The target is an IclR-type helix-turn-helix domain-containing protein from a Clostridiales bacterium, and the sequence used may be just one domain of it. The binder is a nanobody, numbered sequentially along its chain rather than by an antibody scheme. All structures and binding effects described here are predicted by computation, not measured at the bench.

Target sequence: MGDPISLTASQIRYLLTMKDLDHEGIGVRGIKVASALGFSRPSVHTMLNTFREMGLIRKDDYGIARFTDLGLEIVTRYSCYYQSLIRVLAAYFPPDEHLQAAVYAFMAEIPENRLKALACGYQKAAQRPN

Starting nanobody: EVQLVESGGGLVQPGGSLRLSCAASGYSISDFFMGWYRQAPGKGREFVAAINMVGKTFYADSVKGRFTISRDNSKNTVYLQMNSLRAEDTAVYYCAAIDVARLLRKYWGQGTQVTVSS

Predicted starting complex, target first:
């Protein structure tokens, strides 16, 4: 047990999508998550409640989901793992929904302490230059 | 922002050839998975060809052996050489840049019309 929080492939997909939708930390509405993923609103509601119970998000009185400090730290690390893996795999496979799903499954199966071997530093690099 | 401008479309007879170009600006294509898609009237947009960051190419079965995708990173441009054109190839052709690091976010060009007709 090297990982205090164990994430499923579906949870990783949700969290990374929520991070991508979250403009400047303002938060994200469940309807936007449902639209982006193509899932029903009840399914998204259930998953967001799971994230709340895990301490990864909180919801305000208007239903906007925001990452907690813990949630933001975890999703930021998993975003880095995703970026490292997808770049390697896209050298061999077309980057479509099948490859994306395989990357999520990979990250769910491998304990995070081993995922950290992906060379993912928190050092901020400037956005890729023009 | 990534901007993609396709050119090279036109009217051609069956069996003829066309070369499409996709000039990118805003970012270097060397870090993107680049592709061509097409859309015939009344149909969805379908995959045609792609080239990854290290030059490996991928093709839809319907175009294998007839179409060739290539990239010239120094000109920030992707090409689609289309040979042995058929009426079924008639479509608007779109260039796409795929940002694999941003959950496969796609950037699209405006499209260029290819018409294969007697």
């Amino acid at each position: 047990m090297g990982d205090p929080i164990s994430l499923t492939a579906s949870q990783i997909r949700y969290l990374l999508t929520m991070k991508d939708l979250d403009h400047e930390g303002i938060g994200v509405r469940g309807i936007k998550v449902a639209s982006a993923l193509g899932f029903s609103r009840p399914s998204v509601h259930t998953m967001l409640n799971t994230f709340r119970e895990m301490g990864l998000i909180r919801k305000d009185d208007y239903g906007i989901a925001r990452f907690t400090d813990l949630g933001l730290e975890i999703v930021t690390r998993y975003s880095c793992y995703y970026q490292s893996l997808i770049r390697v795999l896209a050298a061999y496979f077309p980057p479509d929904e099948h490859l994306q799903a395989a990357v999520y499954a990979f990250m769910a199966e491998i304990p995070e302490n081993r995922l950290k071997a992906l060379a993912c530093g928190y050092q901020k690099a400037a956005q890729r230059p023009n | 922002e990534v901007q993609l401008v396709e050119s090279g479309g036109g009217l051609v007879q069956p069996g003829g050839s066309l070369r499409l170009s996709c000039a990118a600006s805003g970012y270097s294509i060397s870090d993107f998975f680049m592709g061509w898609y097409r859309q015939a009237p009344g149909k969805g947009r379908e995959f045609v060809a792609a080239i990854n960051m290290v030059g490996k190419t991928f093709y839809a079965d319907s175009v294998k052996g007839r179409f060739t995708i290539s990239r010239d990173n120094s000109k920030n441009t992707v090409y689609l050489q289309m040979n042995s054109l058929r009426a079924e190839d008639t479509a608007v052709y779109y260039c796409a840049a795929i940002d694999v690091a941003r959950l496969l976010r796609k950037y699209w060009g405006q499209g260029t019309q290819v018409t294969v007709s007697s």

The site combines helical residues of the target, including Leu16, Asp20, Tyr82, Gln83, Ile86, Ala90 to Tyr92 and Gln100, with its Phe93 to Asp96 loop. At the start, the nanobody's CDR1 rests on the loop's prolines, CDR2 meets the stretch from Ala90 to Pro94, and CDR3 reaches across the helices and loop. The starting design is the first lead, and each mutant is made from and compared with the current lead.

F58W outperforms the starting design in silico. In CDR2, Phe58 lies against the target's Tyr92, Phe93 and Pro94. Tryptophan keeps Phe93 and Pro94 but gives up Tyr92, while the binder's Val100 gains a backbone hydrogen bond to the target's Tyr82. The broader ring may cover this nonpolar patch better. This mutant becomes the current lead.

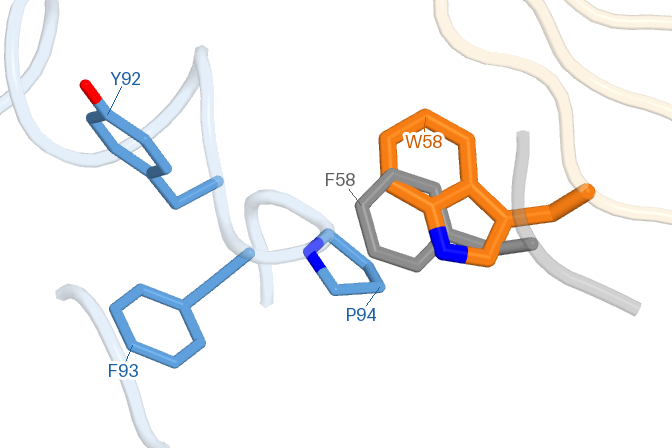
F58W beside the target's Tyr92, Phe93 and Pro94, with the old side chain in gray, the new one in orange and target residues in blue. Dashes in these pictures mark polar contacts in a single prediction; the text counts only contacts that most of the models share.

K56R leaves predicted binding about the same. Lys56, in CDR2, donates a hydrogen bond to the backbone of the target's Tyr92, whereas arginine only grazes Ala91 and Tyr92. That bond appears to contribute little. The lead keeps lysine.

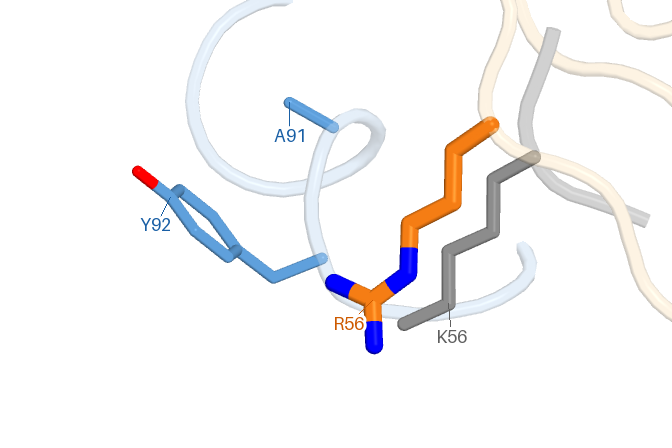
K56R with the target's Ala91 and Tyr92.

V100I is predicted to be harmless but no improvement. Val100 of CDR3 sits against the target's Ile86 and Pro95. Isoleucine keeps both and reaches Arg87, but the backbone hydrogen bond to Tyr82 goes, as does the bond from the binder's Lys56 to the target's Tyr92. There seems to be room for a slightly larger hydrophobic group. Valine stays.

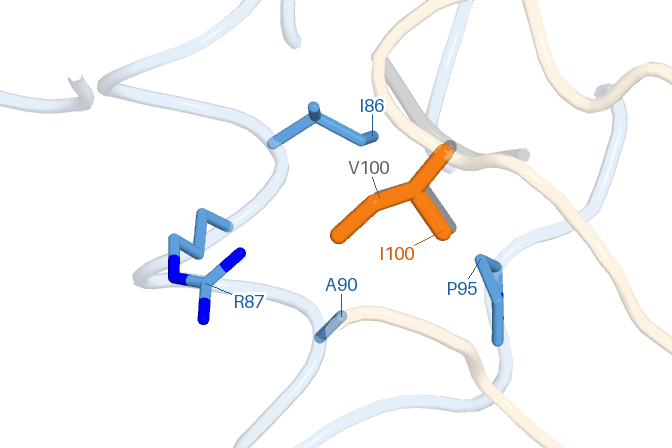
V100I among the target's Ile86, Arg87, Ala90 and Pro95.

For A101D+L104N, the predicted effect is positive. In CDR3, Ala101 simply rests on the target's Gln83. Aspartate keeps that contact and adds a backbone hydrogen bond to Gln83, a salt bridge with Arg87 and a hydrogen bond to Tyr122. The binder's Leu104 lies on the target's Pro95, Asp96 and Gln100; asparagine lets go of Asp96 but hydrogen-bonds to Gln100 and the Pro95 backbone.

Elsewhere, the binder's Val100 loses its bond to the target's Tyr82, and the binder's Leu103 leaves the target's Asp20. Both new side chains plausibly suit their polar neighbors, though this mutant cannot divide the credit. The pair is carried forward in the current lead.

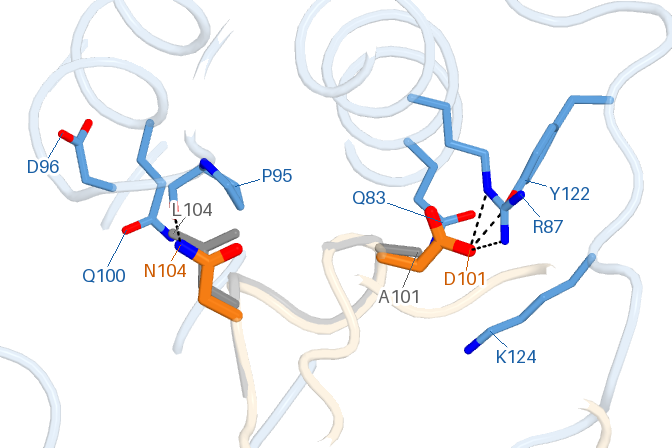
A101D+L104N with the target's Gln83, Arg87, Pro95, Gln100 and Tyr122.

On this new lead, K56R again has a neutral predicted effect. Arginine now lies against the target's Tyr92, replacing lysine's hydrogen bond to that residue's backbone. Either long, basic side chain seems acceptable, and lysine is retained.

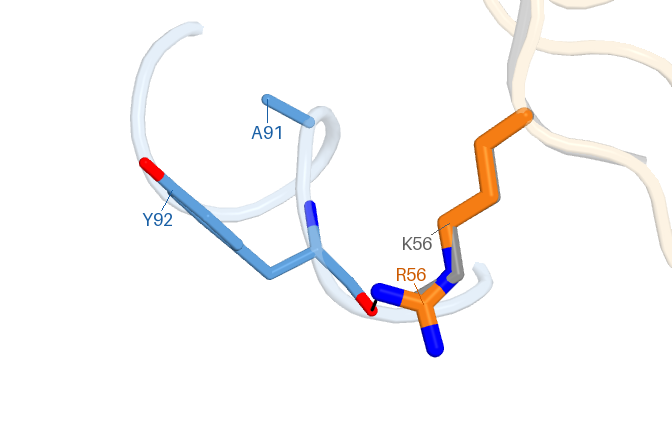
K56R on the updated lead, next to the target's Ala91 and Tyr92.

R102N is predicted to destabilize the complex severely. Arg102, in CDR3, holds the target's Asp20 through a salt bridge and a hydrogen bond to its backbone. With asparagine, no reliable binding arrangement emerges. The shorter, neutral side chain presumably cannot replace the reach and charge of arginine, and the mutation is dropped.

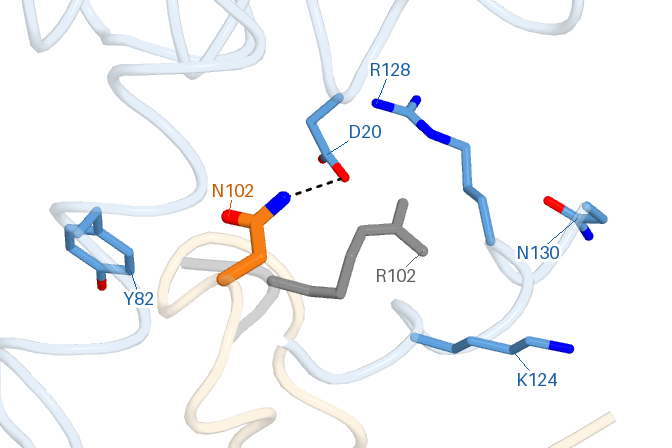
R102N with the target's Asp20, Tyr82 and Arg128.

Y27F performs on a par with the current lead in silico. Tyr27 of CDR1 only brushes the target's Pro129, and phenylalanine makes no consistent contact. The hydroxyl appears dispensable at this edge of the interface, but removing it gains nothing, so tyrosine remains.

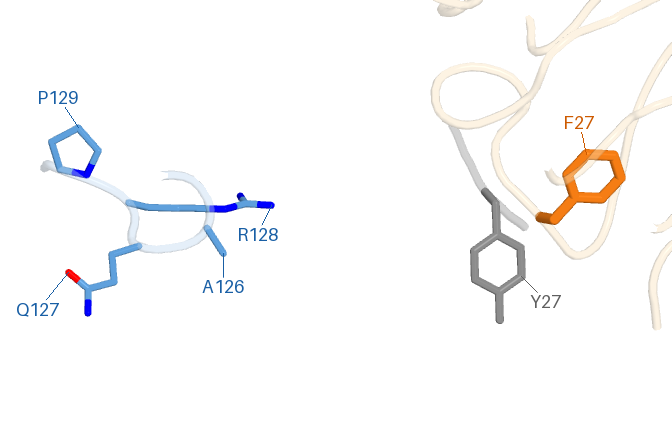
Y27F near the target's Ala126 to Pro129.

D31S makes no appreciable difference to predicted binding. Asp31, also in CDR1, skims the target's Arg87, Lys124 and Ala125, and serine skims only Ala125. Despite the basic residues nearby, the acid seems too loosely engaged in this lead to matter. The mutation is not adopted.

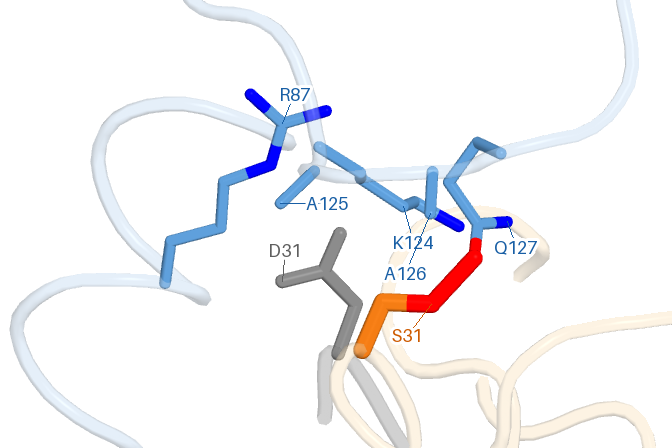
D31S near the target's Arg87, Lys124 and Ala125.

With D101I, predicted binding is far weaker. The binder's Asp101 engages the target's Gln83, Arg87 and Tyr122, and the isoleucine mutant cannot be placed on the target with confidence. A likely explanation is that a bulky, branched hydrocarbon both removes the charge pairing and fits poorly among polar groups. The lead is unchanged.

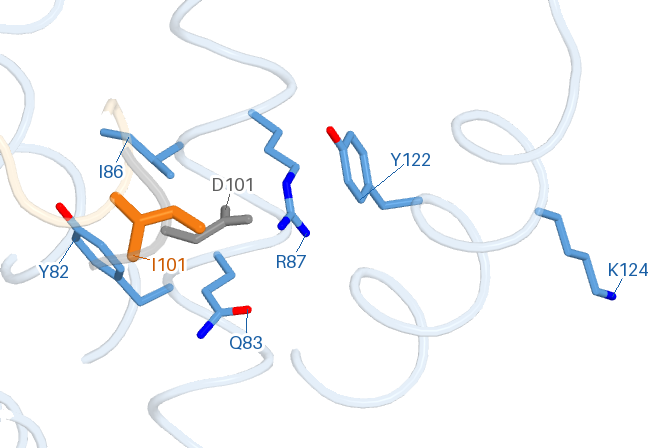
D101I with the target's Gln83, Ile86, Arg87 and Tyr122.

V100R underperforms badly in silico. The binder's Val100 nestles against the target's Ile86 and Pro95, and arginine yields no dependable model of the complex. Since isoleucine is tolerated, the trouble is probably a long, charged side chain on a nonpolar patch, close to the target's own positive Arg87. Valine is kept.

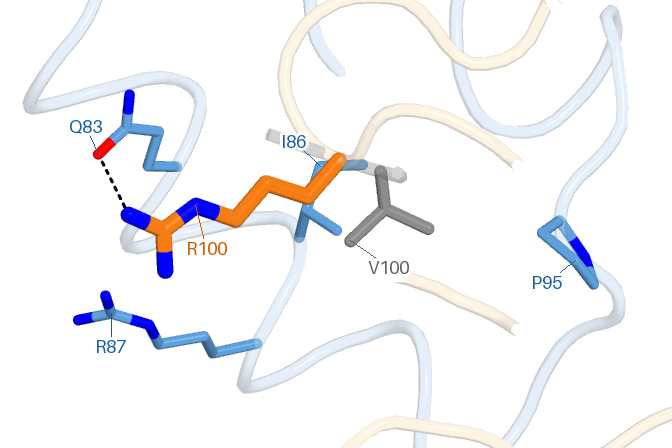
V100R with the target's Gln83, Ile86, Arg87 and Pro95.

D101S is predicted to be harmful. Serine still rests on the target's Gln83, but the salt bridge to Arg87 and the hydrogen bonds to Gln83 and Tyr122 disappear. The binder's Trp58 also slips off the target's Phe93. A small polar group evidently does not substitute for the carboxylate, so aspartate stays.

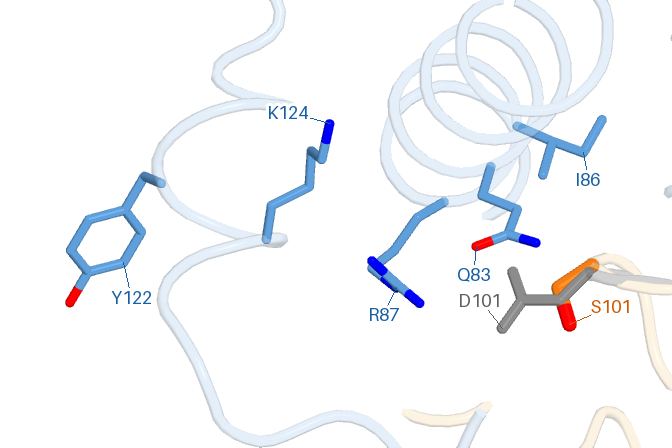
D101S with the target's Gln83, Arg87 and Tyr122.

The predicted effect of Y27L is negligible. Leucine has no lasting contact with the target, where the binder's Tyr27 just reaches Pro129. Together with the phenylalanine result, this suggests that the lead depends on neither the hydroxyl nor the ring. It remains as it is.

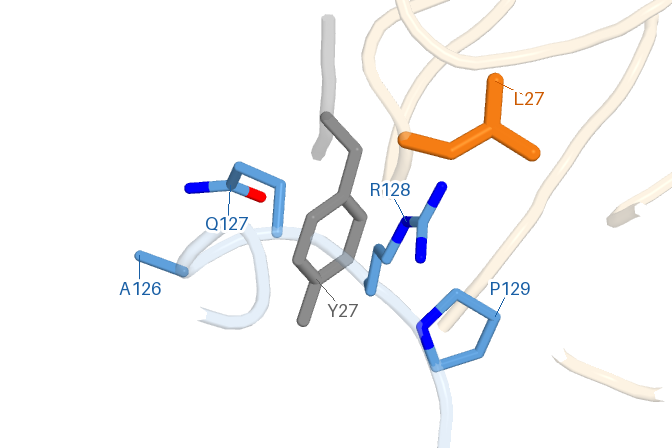
Y27L near the target's Ala126 to Pro129.

D101G has a negative predicted effect and is set aside. Glycine loses aspartate's salt bridge and hydrogen bonds, making only glancing contact with the target's Tyr82, Gln83 and Ile86. The binder's Met53 gains contact with the target's Ala90, but its Trp58 leaves Phe93, and its Leu103 loses both Thr17 and a backbone hydrogen bond to Gln100. Isoleucine, serine and glycine all fall short, which points to the acidic group as the useful feature at position 101.

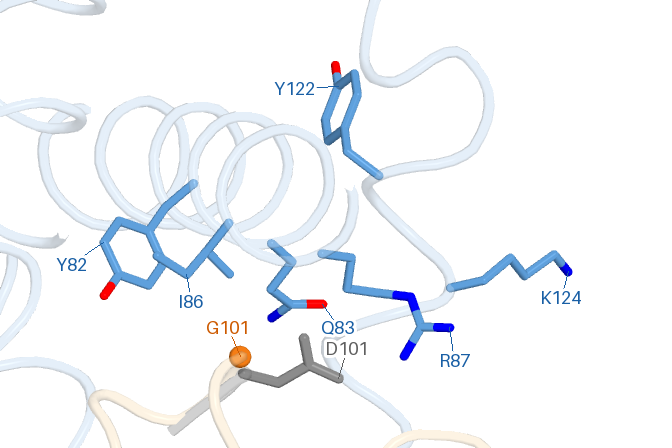
D101G with the target's Tyr82, Gln83, Ile86, Arg87 and Tyr122.

D31G+L103V is predicted to destabilize the complex greatly. In the lead, the binder's Asp31 is at the fringe of the target's Arg87, Lys124 and Ala125, while Leu103 of CDR3 presses against Leu16, Thr17 and Tyr82 and makes a backbone hydrogen bond to Gln100. The double mutant has no credible bound arrangement. Leu103 has more contact to lose, but this result alone cannot assign the damage. Neither mutation is kept.

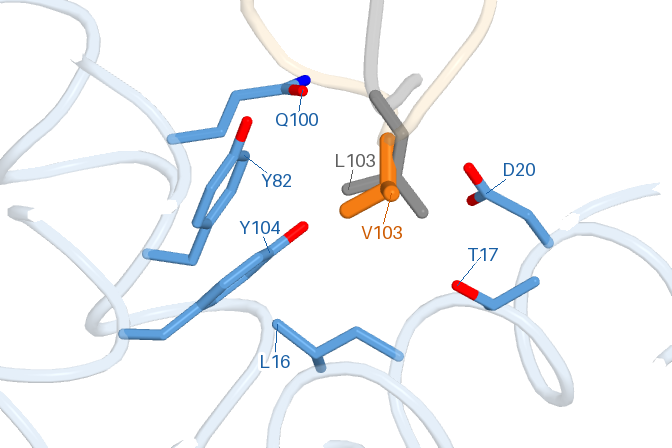
The L103V mutation with the target's Leu16, Thr17, Tyr82 and Gln100.

Predicted binding is stronger with N52S. In CDR2, Asn52 hydrogen-bonds to the backbone of the target's Ala90 and Ala91. Serine keeps the bond to Ala91 and fits snugly against that residue, and the binder's Lys56 now packs against the target's Tyr92. The shorter side chain may let CDR2 settle closer, outweighing the lost bond. This mutant becomes the current lead.

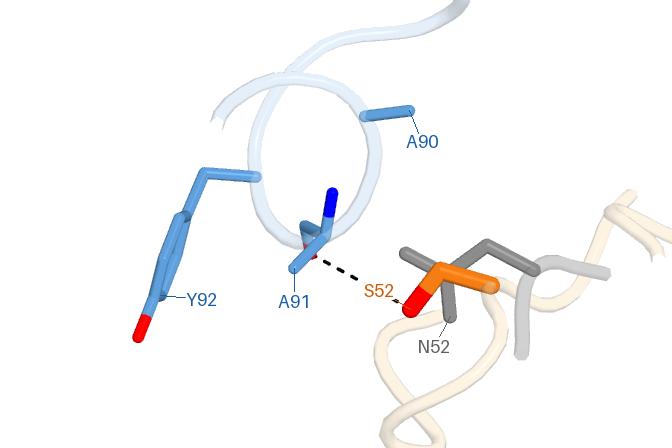
N52S against the target's Ala90, Ala91 and Tyr92.

S52V is predicted to be very harmful. The binder's Ser52 touches the target's Ala91 and bonds to its backbone, while valine leaves no trustworthy picture of the complex. Serine and asparagine can both donate a hydrogen bond from the side chain. Valine cannot, and its branch may also crowd the target's backbone. Serine is retained.

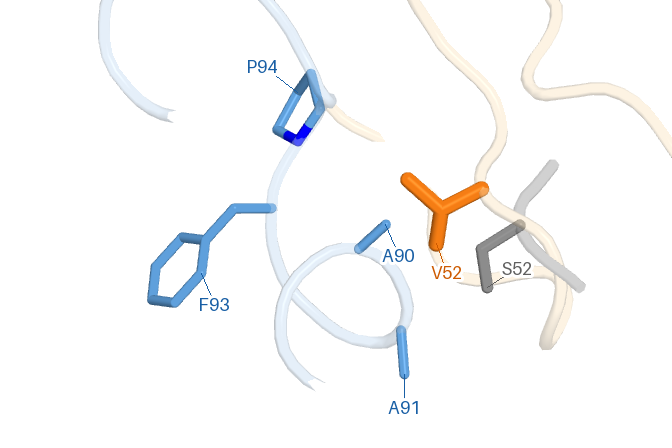
S52V with the target's Ala90, Ala91, Phe93 and Pro94.

L103V on its own underperforms the current lead by a wide margin in silico. The binder's Leu103 packs against the target's Leu16 and Tyr82, whereas valine scarcely reaches Tyr82 and Gln100. The binder's Asn104 loses its hydrogen bond and packing with the target's Pro95, which the binder's Ile98 now touches. Valine is probably too short for this hydrophobic spot, and could by itself account for the D31G+L103V result. Leucine stays.

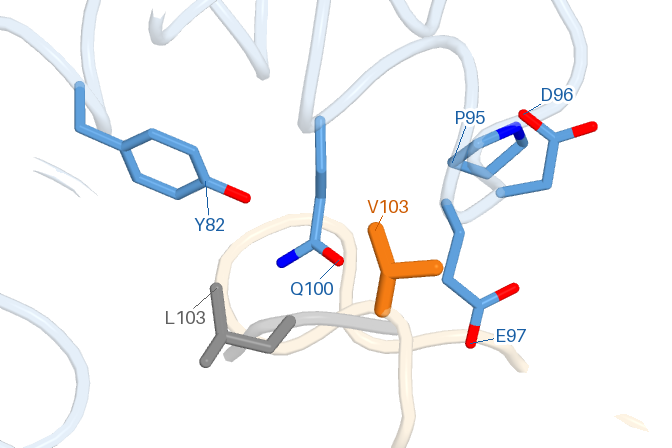
L103V, with the old binder laid onto the new pose, beside the target's Tyr82, Pro95 and Gln100.

The best design overall is N52S+F58W+A101D+L104N. Its predicted binding is much stronger than that of the starting nanobody, although its modelled interface is only moderately confident.

Final nanobody: EVQLVESGGGLVQPGGSLRLSCAASGYSISDFFMGWYRQAPGKGREFVAAISMVGKTWYADSVKGRFTISRDNSKNTVYLQMNSLRAEDTAVYYCAAIDVDRLNRKYWGQGTQVTVSS

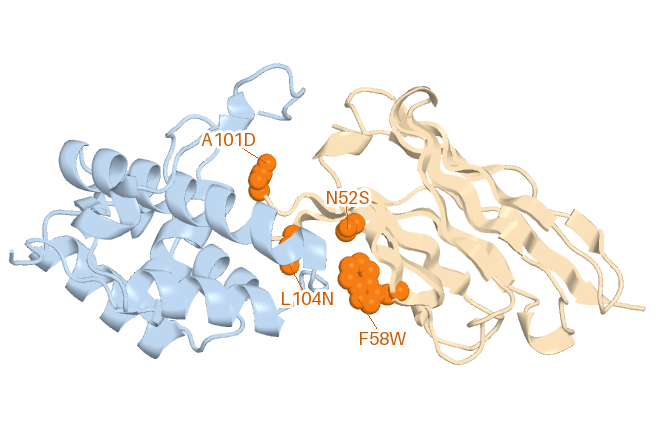
The whole final complex, with the target in pale blue, the binder in pale orange and side chains that differ from the start as orange spheres.

For this target, the predictions favor a CDR3 that alternates hydrophobic and charged side chains. Binder position 100 suits valine or isoleucine against the target's Ile86 and Pro95, position 101 an aspartate facing Arg87, position 102 an arginine facing Asp20, and position 103 a leucine reaching Leu16 and Tyr82. The binder's Asn104 bonds to the target's Pro95 backbone and its Arg105 also pairs with Asp20, though neither is tested separately.

In CDR2, the predictions favor a small hydrogen-bond donor at position 52, facing the target's Ala91 backbone, and tryptophan at 58, over Tyr92 to Pro94. Position 56 accepts lysine or arginine. CDR1 positions 27 and 31 tolerate the single mutations tried, although these precede the final model, where the binder's Tyr27 lies on the target's Arg128 and Pro129 and its Asp31 pairs with Arg87.

The changes to avoid, according to the predictions, are arginine at binder position 100, loss of the acid at 101, a short neutral residue at 102, a shorter side chain at 103 and a branched hydrophobic one at 52.